User: The target is a DUF6782 domain-containing protein from Archaea.

Target sequence: MNSKERLKLSWKITNHINKKFCKNRLIIDKILFFNSIRKSKGCGVVHGFYDSNSKMIGIKNDISLIEQIETLCHELTHAYQHQIEKNNKLVHNKVGNKIFSKFMKSTEDILKISLSR

Starting nanobody, numbered sequentially along the chain: DVQLVESGGGLVQPGGSLRLSCAYSGSTLFIKTIDWYRQAPGKERELVAGIRLGLLGEADSTNYADSVKGRFTISRDSAKNTVYLQMNSLKPEDTAVYYCNAEKPGFSGPISYWGQGTQVTVSS

Predicted complex (target, then binder):
Amino acid sequence: MNSKERLKLSWKITNHINKKFCKNRLIIDKILFFNSIRKSKGCGVVHGFYDSNSKMIGIKNDISLIEQIETLCHELTHAYQHQIEKNNKLVHNKVGNKIFSKFMKSTEDILKISLSR
Amino acid sequence: DVQLVESGGGLVQPGGSLRLSCAYSGSTLFIKTIDWYRQAPGKERELVAGIRLGLLGEADSTNYADSVKGRFTISRDSAKNTVYLQMNSLKPEDTAVYYCNAEKPGFSGPISYWGQGTQVTVSS
Repeated sequence: MNSKERLKLSWKITNHINKKFCKNRLIIDKILFFNSIRKSKGCGVVHGFYDSNSKMIGIKNDISLIEQIETLCHELTHAYQHQIEKNNKLVHNKVGNKIFSKFMKSTEDILKISLSR
Repeated sequence: DVQLVESGGGLVQPGGSLRLSCAYSGSTLFIKTIDWYRQAPGKERELVAGIRLGLLGEADSTNYADSVKGRFTISRDSAKNTVYLQMNSLKPEDTAVYYCNAEKPGFSGPISYWGQGTQVTVSS
């Protein structure tokens, strides 16, 4: 899957999640794919980010498609926490776990429909 | 959400072969890895072989513990949702309960699912 197809898929997933779970109130200004230039603080590897100021999502290039989808849903969960739950602390908690699971499941359903055609 | 069922264990003489199967079912599209672990009596559970599942035309990738490299082969039949461990040139040291493990993405870290295990006994 080339970079143009990955970006198109990422927006398809984002728009579906926004409609289904966010009443189209989620704002994602940009999705970009990046190469890691430096280590993340306190971690060895960073696969993505959500920036609450710019409402941008970054996804690492040189990881598998499953990992990129995982990363997208992870960062969309943080966007949900920020914009829908109105929480400036982007934390990993039980509510976030449930939201992430719903996003991953909904993404699975989208991909299964596409694969079955 | 993911169910794993191992089969194919048994008693085999040294130098023999066995093929283990791990059938996975449920919510399986985003399984990242399926690994075989083993646990011998009095020892800790150890990784034997793993397969990282490709999605949408990406190839699977495999890895092996040094102790089994060249003797064991992990493979997947995606149409049957089954991972195989072909074990050749079996040694008494391979005697263990073999477990299938699947990992899926989780928000606070990966989520693991385990099968019940299948006994492999290599003995004269």

Advisor: Every structure and every effect on binding described here comes from computation rather than experiment.

User: Is predicted binding better after F107D, in the binder's CDR3, or not?

Advisor: Not. It's predicted to be worse. The binder's Phe107 nestles among the target's His74, Thr77, His78, His92, Gly96, Asn97 and Phe100, whereas aspartate only grazes Phe100 and Ser101. The binder's nearby Pro105 also loses its packing against Phe100. A small, charged side chain seems a poor substitute for a broad ring in this pocket, and the starting design remains the incumbent.

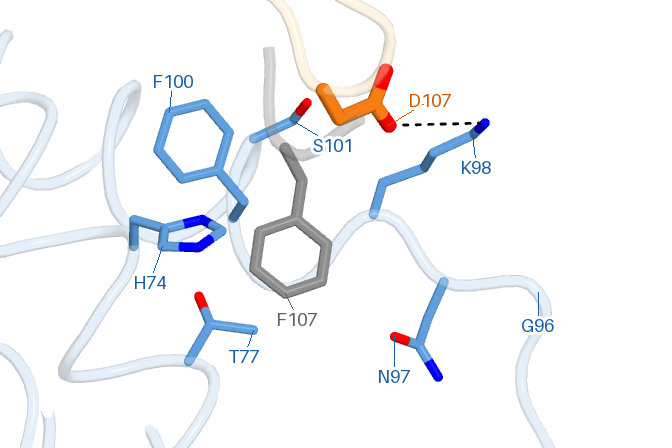
F107D, with the old side chain in gray, the new one in orange and target residues, including His74, Thr77 and Phe100, in blue. The close-ups each come from a single predicted structure, whose polar contacts are dashed; the description keeps to bonds found in a majority of the models.

User: Does the L55Q variant, in CDR2, weaken or strengthen the modelled association with the target?

Advisor: It does neither appreciably, in the model. Leu55 rests against the target's Leu65 and Ile66, while the polar glutamine just brushes Ile66. The binder's Arg52 loses its salt bridge to the target's Glu67, and the backbone of the binder's Thr28 gains a hydrogen bond to Glu108. The contacts alone would suggest a net cost, so they don't fully explain the tie. Leucine stays.

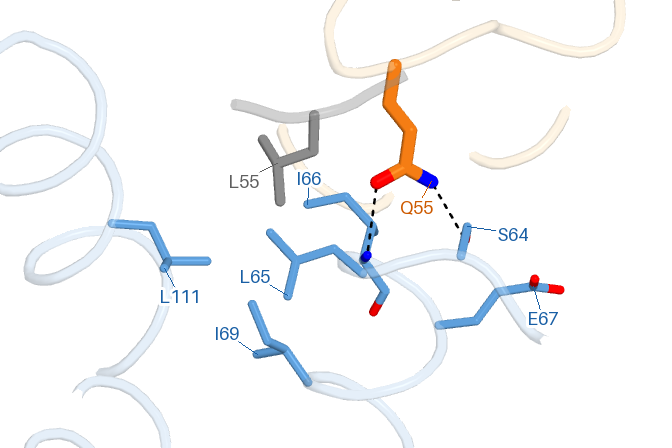
L55Q, with the target's Leu65, Ile66 and Glu67.

User: Is binding expected to be diminished in the G106V variant, in CDR3?

Advisor: Yes, the prediction is diminished binding, so glycine is retained. Both residues make only glancing contact with the target's Phe100, and farther away the binder's Ser27 loses its hydrogen bond to the target's Glu108. Glycine can adopt backbone angles that valine cannot, which may matter between the binder's closely packed Pro105 and Phe107.

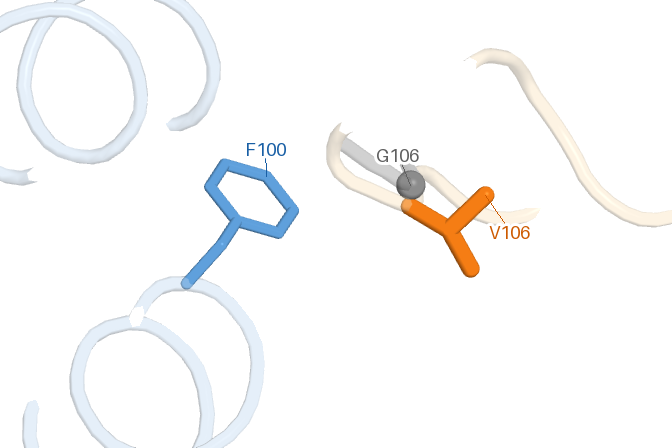
G106V, with the target's Phe100.

User: Would L55M tighten or loosen the predicted grip on the target?

Advisor: Neither, likely: the computed result is about level with the incumbent, which stands. Methionine keeps leucine's packing against the target's Ile66 but gives up Leu65, and the salt bridge from the binder's Arg52 to Glu67 again disappears. Since glutamine fares similarly, position 55 seems tolerant of flexible side chains of about this size, polar or not.

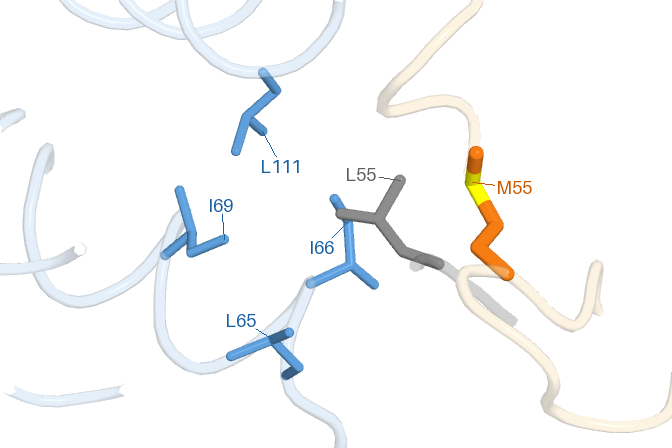
L55M, with the target's Leu65, Ile66, Ile69 and Leu111.

User: Is computed binding better after S108W, in CDR3?

Advisor: No, it's computed to be worse, and the mutation is dropped. The binder's Ser108 makes a hydrogen bond to the target's Asn97. Tryptophan replaces that bond with packing against His92, Asn93, Lys94 and Asn97, while the binder's Lys32 stops packing on the target's Glu70. Those new neighbors are polar, so a large, mostly nonpolar ring probably gains too little there to repay the lost bond.

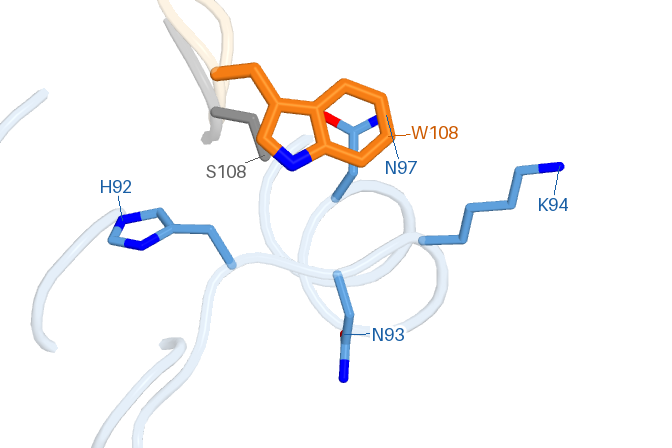
S108W, with the target's His92, Asn93, Lys94 and Asn97.

User: Does F107L weaken or strengthen the association in the model?

Advisor: It is predicted to weaken it, so Phe107 stays. The leucine variant has no reliably placed complex, which leaves its contacts unknown. With aspartate also losing, a reasonable inference is that the pocket around the target's His74, His78 and Phe100 needs the size or flat aromatic face of phenylalanine, and that being hydrophobic is not enough.

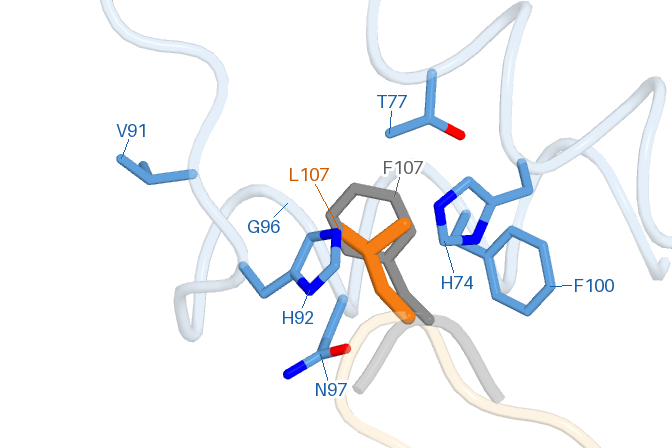
F107L, with the target's His74, Thr77, His92 and Phe100.

User: Is predicted binding diminished in the L53W variant, in CDR2?

Advisor: Yes, diminished in the prediction, and the incumbent is unchanged. Leu53 only skims the target's Ile66, and tryptophan finds no lasting contact at all. The binder shifts on the target: its Leu55 picks up Ser64, but its Phe30 loses packing on Thr107, its Lys32 loses packing on Glu70, and its Arg52 loses the salt bridge to Glu67. The extra bulk may disturb how the loops sit.

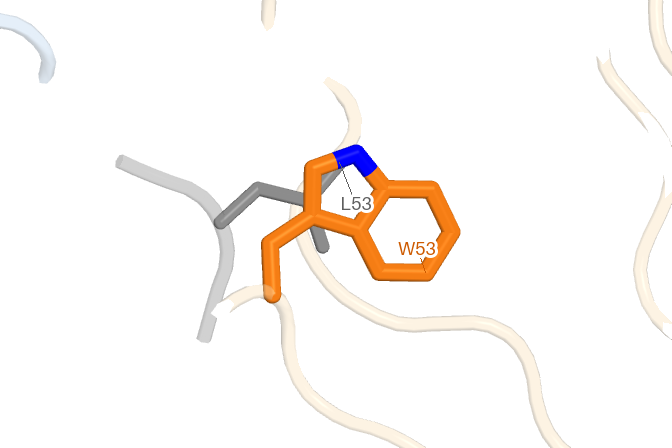
L53W, with no target residue near enough to be drawn.

User: Would F30Y, in CDR1, be expected to tighten or loosen the grip?

Advisor: Tighten it, by the prediction, and this variant becomes the incumbent. Phe30 lies against the target's helical residues Ile69, Met104, Thr107, Glu108 and Leu111. Tyrosine keeps the hydrophobic contacts with Ile69, Met104 and Leu111 and makes a hydrogen bond to Thr107. That pairing of a ring with a polar tip plausibly suits a greasy patch containing a threonine, even though the ring's contact with Glu108 goes, as does the hydrogen bond from the binder's Ser27 to that glutamate.

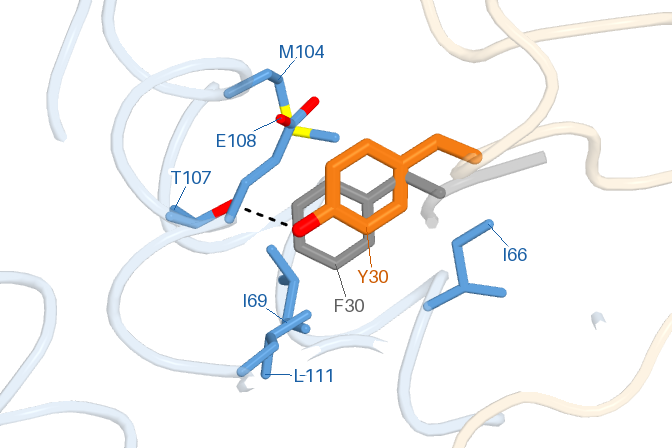
F30Y, with the target's Ile69, Met104, Thr107 and Leu111.

User: On that incumbent, is modelled binding better after S112D, in CDR3, or not?

Advisor: Not better; the modelled binding is essentially unchanged. Neither serine nor aspartate at the binder's position 112 keeps in contact with the target, so the added charge has no evident partner to attract or repel. The mutation is not carried forward.

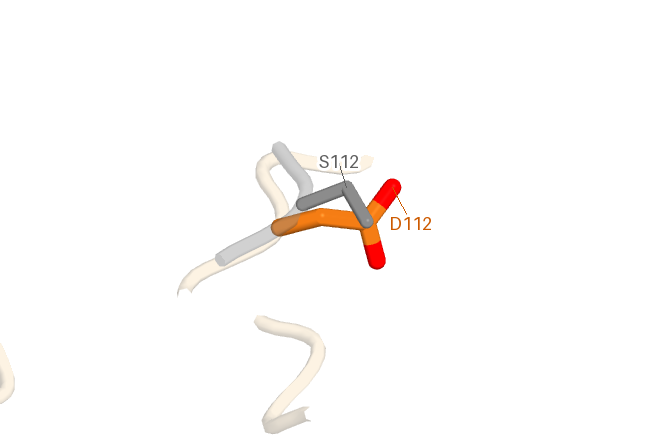
S112D, with no target residue within drawing range.

User: Does the L56G variant, in CDR2, weaken or strengthen the predicted association?

Advisor: It strengthens the predicted association, and joins F30Y in the incumbent. Leu56 packs against the target's Leu65, while glycine only lightly touches Leu65 and Leu115. However, the binder's neighboring Leu55 now reaches the target's Leu115, and its Tyr30 packs on Glu108. Removing the side chain may give the loop the room or flexibility to settle Leu55 onto this hydrophobic surface. A residue can apparently help more by making way than by making contact.

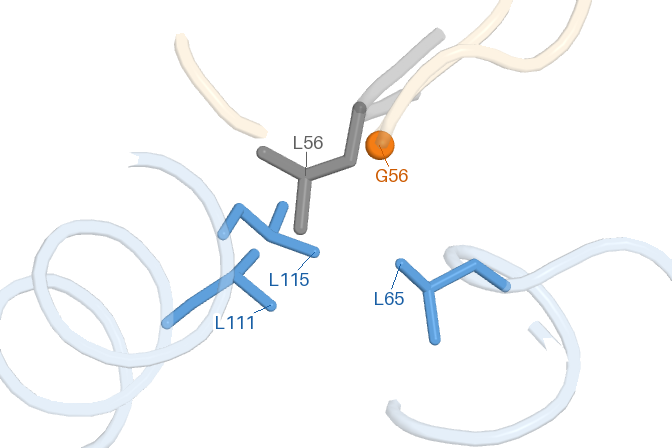
L56G, with the target's Leu65, Leu111 and Leu115.

User: Is computed binding diminished in the S27R variant, in CDR1?

Advisor: No; it is computed to be enhanced, so the incumbent takes on S27R as well. In the design it replaces, Ser27 makes only faint contact with the target's Lys105 and Glu108. The longer arginine packs along Lys105 and forms a salt bridge with Glu108. This brings its positive charge close to the lysine's, but the bridge and packing seem to outweigh the repulsion.

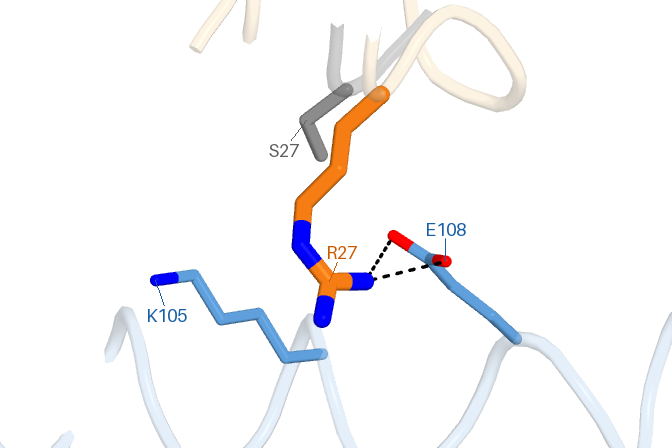
S27R, with the target's Lys105 and Glu108.

User: Would G56W tighten or loosen the grip in the model?

Advisor: It is predicted to loosen it greatly, and Gly56 is kept. Where glycine hardly meets the target, tryptophan packs on Leu65, Leu111 and Leu115, which looks like a good chemical match. Yet the binder's Leu55 loses its contact with Leu115. Glycine beats both leucine and tryptophan here, which suggests that bulk at 56 competes with Leu55 or constrains the loop.

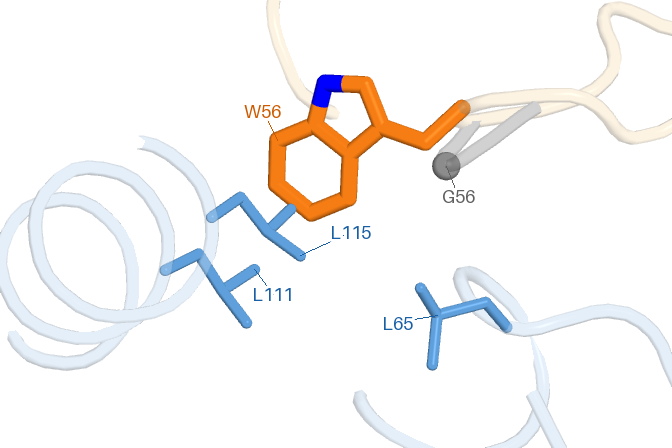
G56W, with the target's Leu65, Leu111 and Leu115.

User: Is binding predicted to be better after G106E?

Advisor: No, it's predicted to be far worse, so the incumbent holds. Glycine grazes the target's Phe100, and glutamate does little more, brushing Asn97 and Phe100 without forming a salt bridge. These contacts don't account for so large a drop. As valine also loses here, the loop may depend on glycine's backbone freedom, with an unpaired charge perhaps adding to the cost.

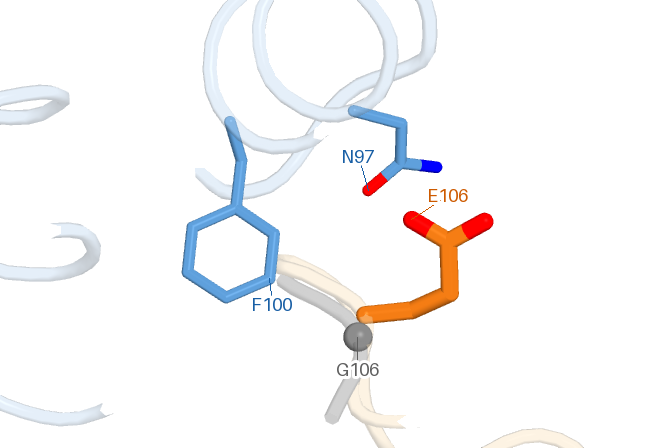
G106E, with the target's Asn97 and Phe100.

User: Does L55P weaken or strengthen the computed association?

Advisor: It weakens the computed association sharply and is set aside. In the incumbent, Leu55 spans the target's Leu65, Ile66, Leu111 and Leu115; proline packs only on Ser64. The binder's Arg27 trades its salt bridge to Glu108 for simple packing, Tyr30 moves from Ile69 to Ile66, and Lys32 loses Ile66, although Phe107 adds a contact with Gln81. Unlike glutamine and methionine, proline is short and locks the backbone, which may reshape CDR2. Those two were tried before L56G widened Leu55's contacts, though, so the comparison is imperfect.

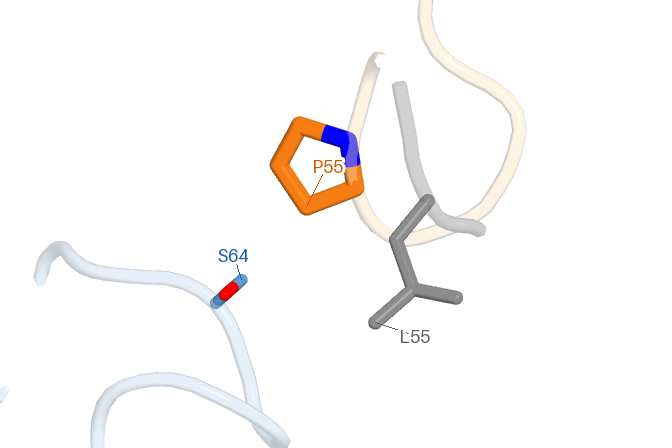
L55P, with the old binder overlaid on the new pose and the target's Ser64 drawn.

User: Is binding expected to be diminished in the T33S variant, in CDR1?

Advisor: No, it is predicted to be undiminished, and no better either. Neither threonine nor serine at the binder's position 33 makes a persistent contact with the target, so removing a methyl group seems to matter little. The incumbent keeps Thr33.

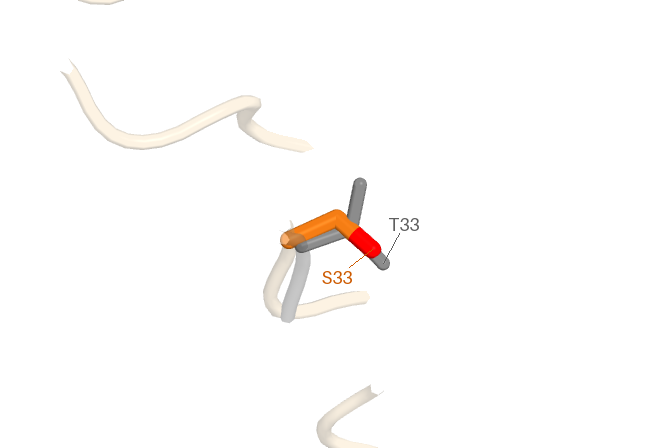
T33S, with no target residue close enough to appear.

User: Would P105R, in CDR3, tighten or loosen the modelled grip?

Advisor: Loosen it, and by a wide margin in the model, so proline remains. The binder's Pro105 fits against the target's Glu70, Phe100 and Met104. Arginine still packs on Glu70 and adds a hydrogen bond to Thr71, but forms no salt bridge and abandons both hydrophobic partners. Elsewhere in the binder, Tyr30 swaps Ile69 for Ile66, Lys32 loses Ile66, and Arg52 loses its bridge to Glu67. The compact proline ring probably both fills this spot and braces the loop.

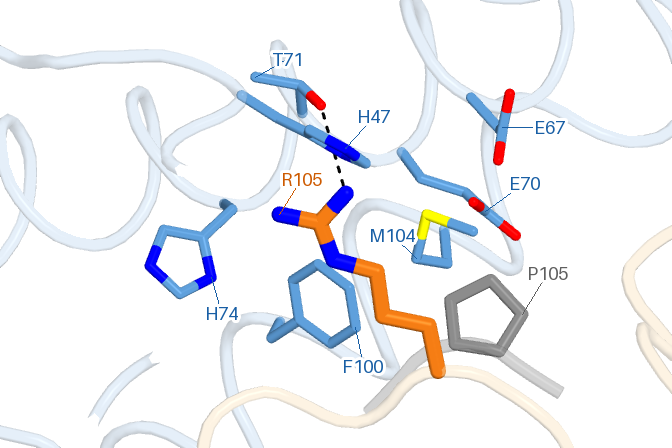
P105R, with the target's Glu70, Thr71, Phe100 and Met104.

User: Which design is best overall?

Advisor: The one combining F30Y, L56G and S27R. Its predicted binding is far better than the starting design's, and its interface is modelled with confidence.

Final sequence: DVQLVESGGGLVQPGGSLRLSCAYSGRTLYIKTIDWYRQAPGKERELVAGIRLGLGGEADSTNYADSVKGRFTISRDSAKNTVYLQMNSLKPEDTAVYYCNAEKPGFSGPISYWGQGTQVTVSS

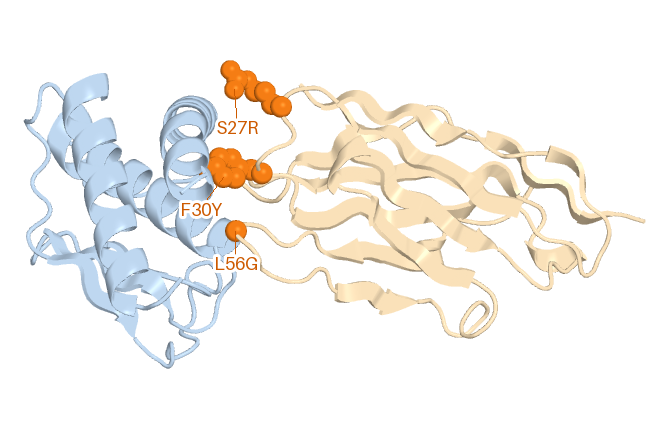
The final complex, with the target in pale blue, the binder in pale orange and the side chains that differ from the start as orange spheres.

User: What does this target want from a binder?

Advisor: The predictions favor aromatic rings at two sites on a largely helical surface. The binder's Phe107 fills the pocket around the target's His74, His78 and Phe100, and its Tyr30 covers Ile69, Met104 and Leu111 while hydrogen-bonding to Thr107. They also favor a compact Pro105 against the target's Phe100 and Met104, and glycine at binder positions 56 and 106. With Gly56 beside it, the binder's Leu55 spreads over the target's Leu65, Ile66, Leu111 and Leu115.

Among polar contacts, the predictions favor Ser108 for its hydrogen bond to the target's Asn97, and Arg27 for its bridge to Glu108. The binder's Lys32, Arg52 and Glu58 also form modelled salt bridges, to the target's Glu70, Glu67 and Arg6 respectively, though no trial tests them directly.

The predictions argue against tryptophan at binder positions 53, 56 and 108, proline at 55, arginine at 105, valine or glutamate at 106, and aspartate or leucine at 107. Small changes at 33 and 112, away from the target, make little difference. Added contact alone is not favored when it comes at the expense of a hydrogen bond or a neighbor's packing.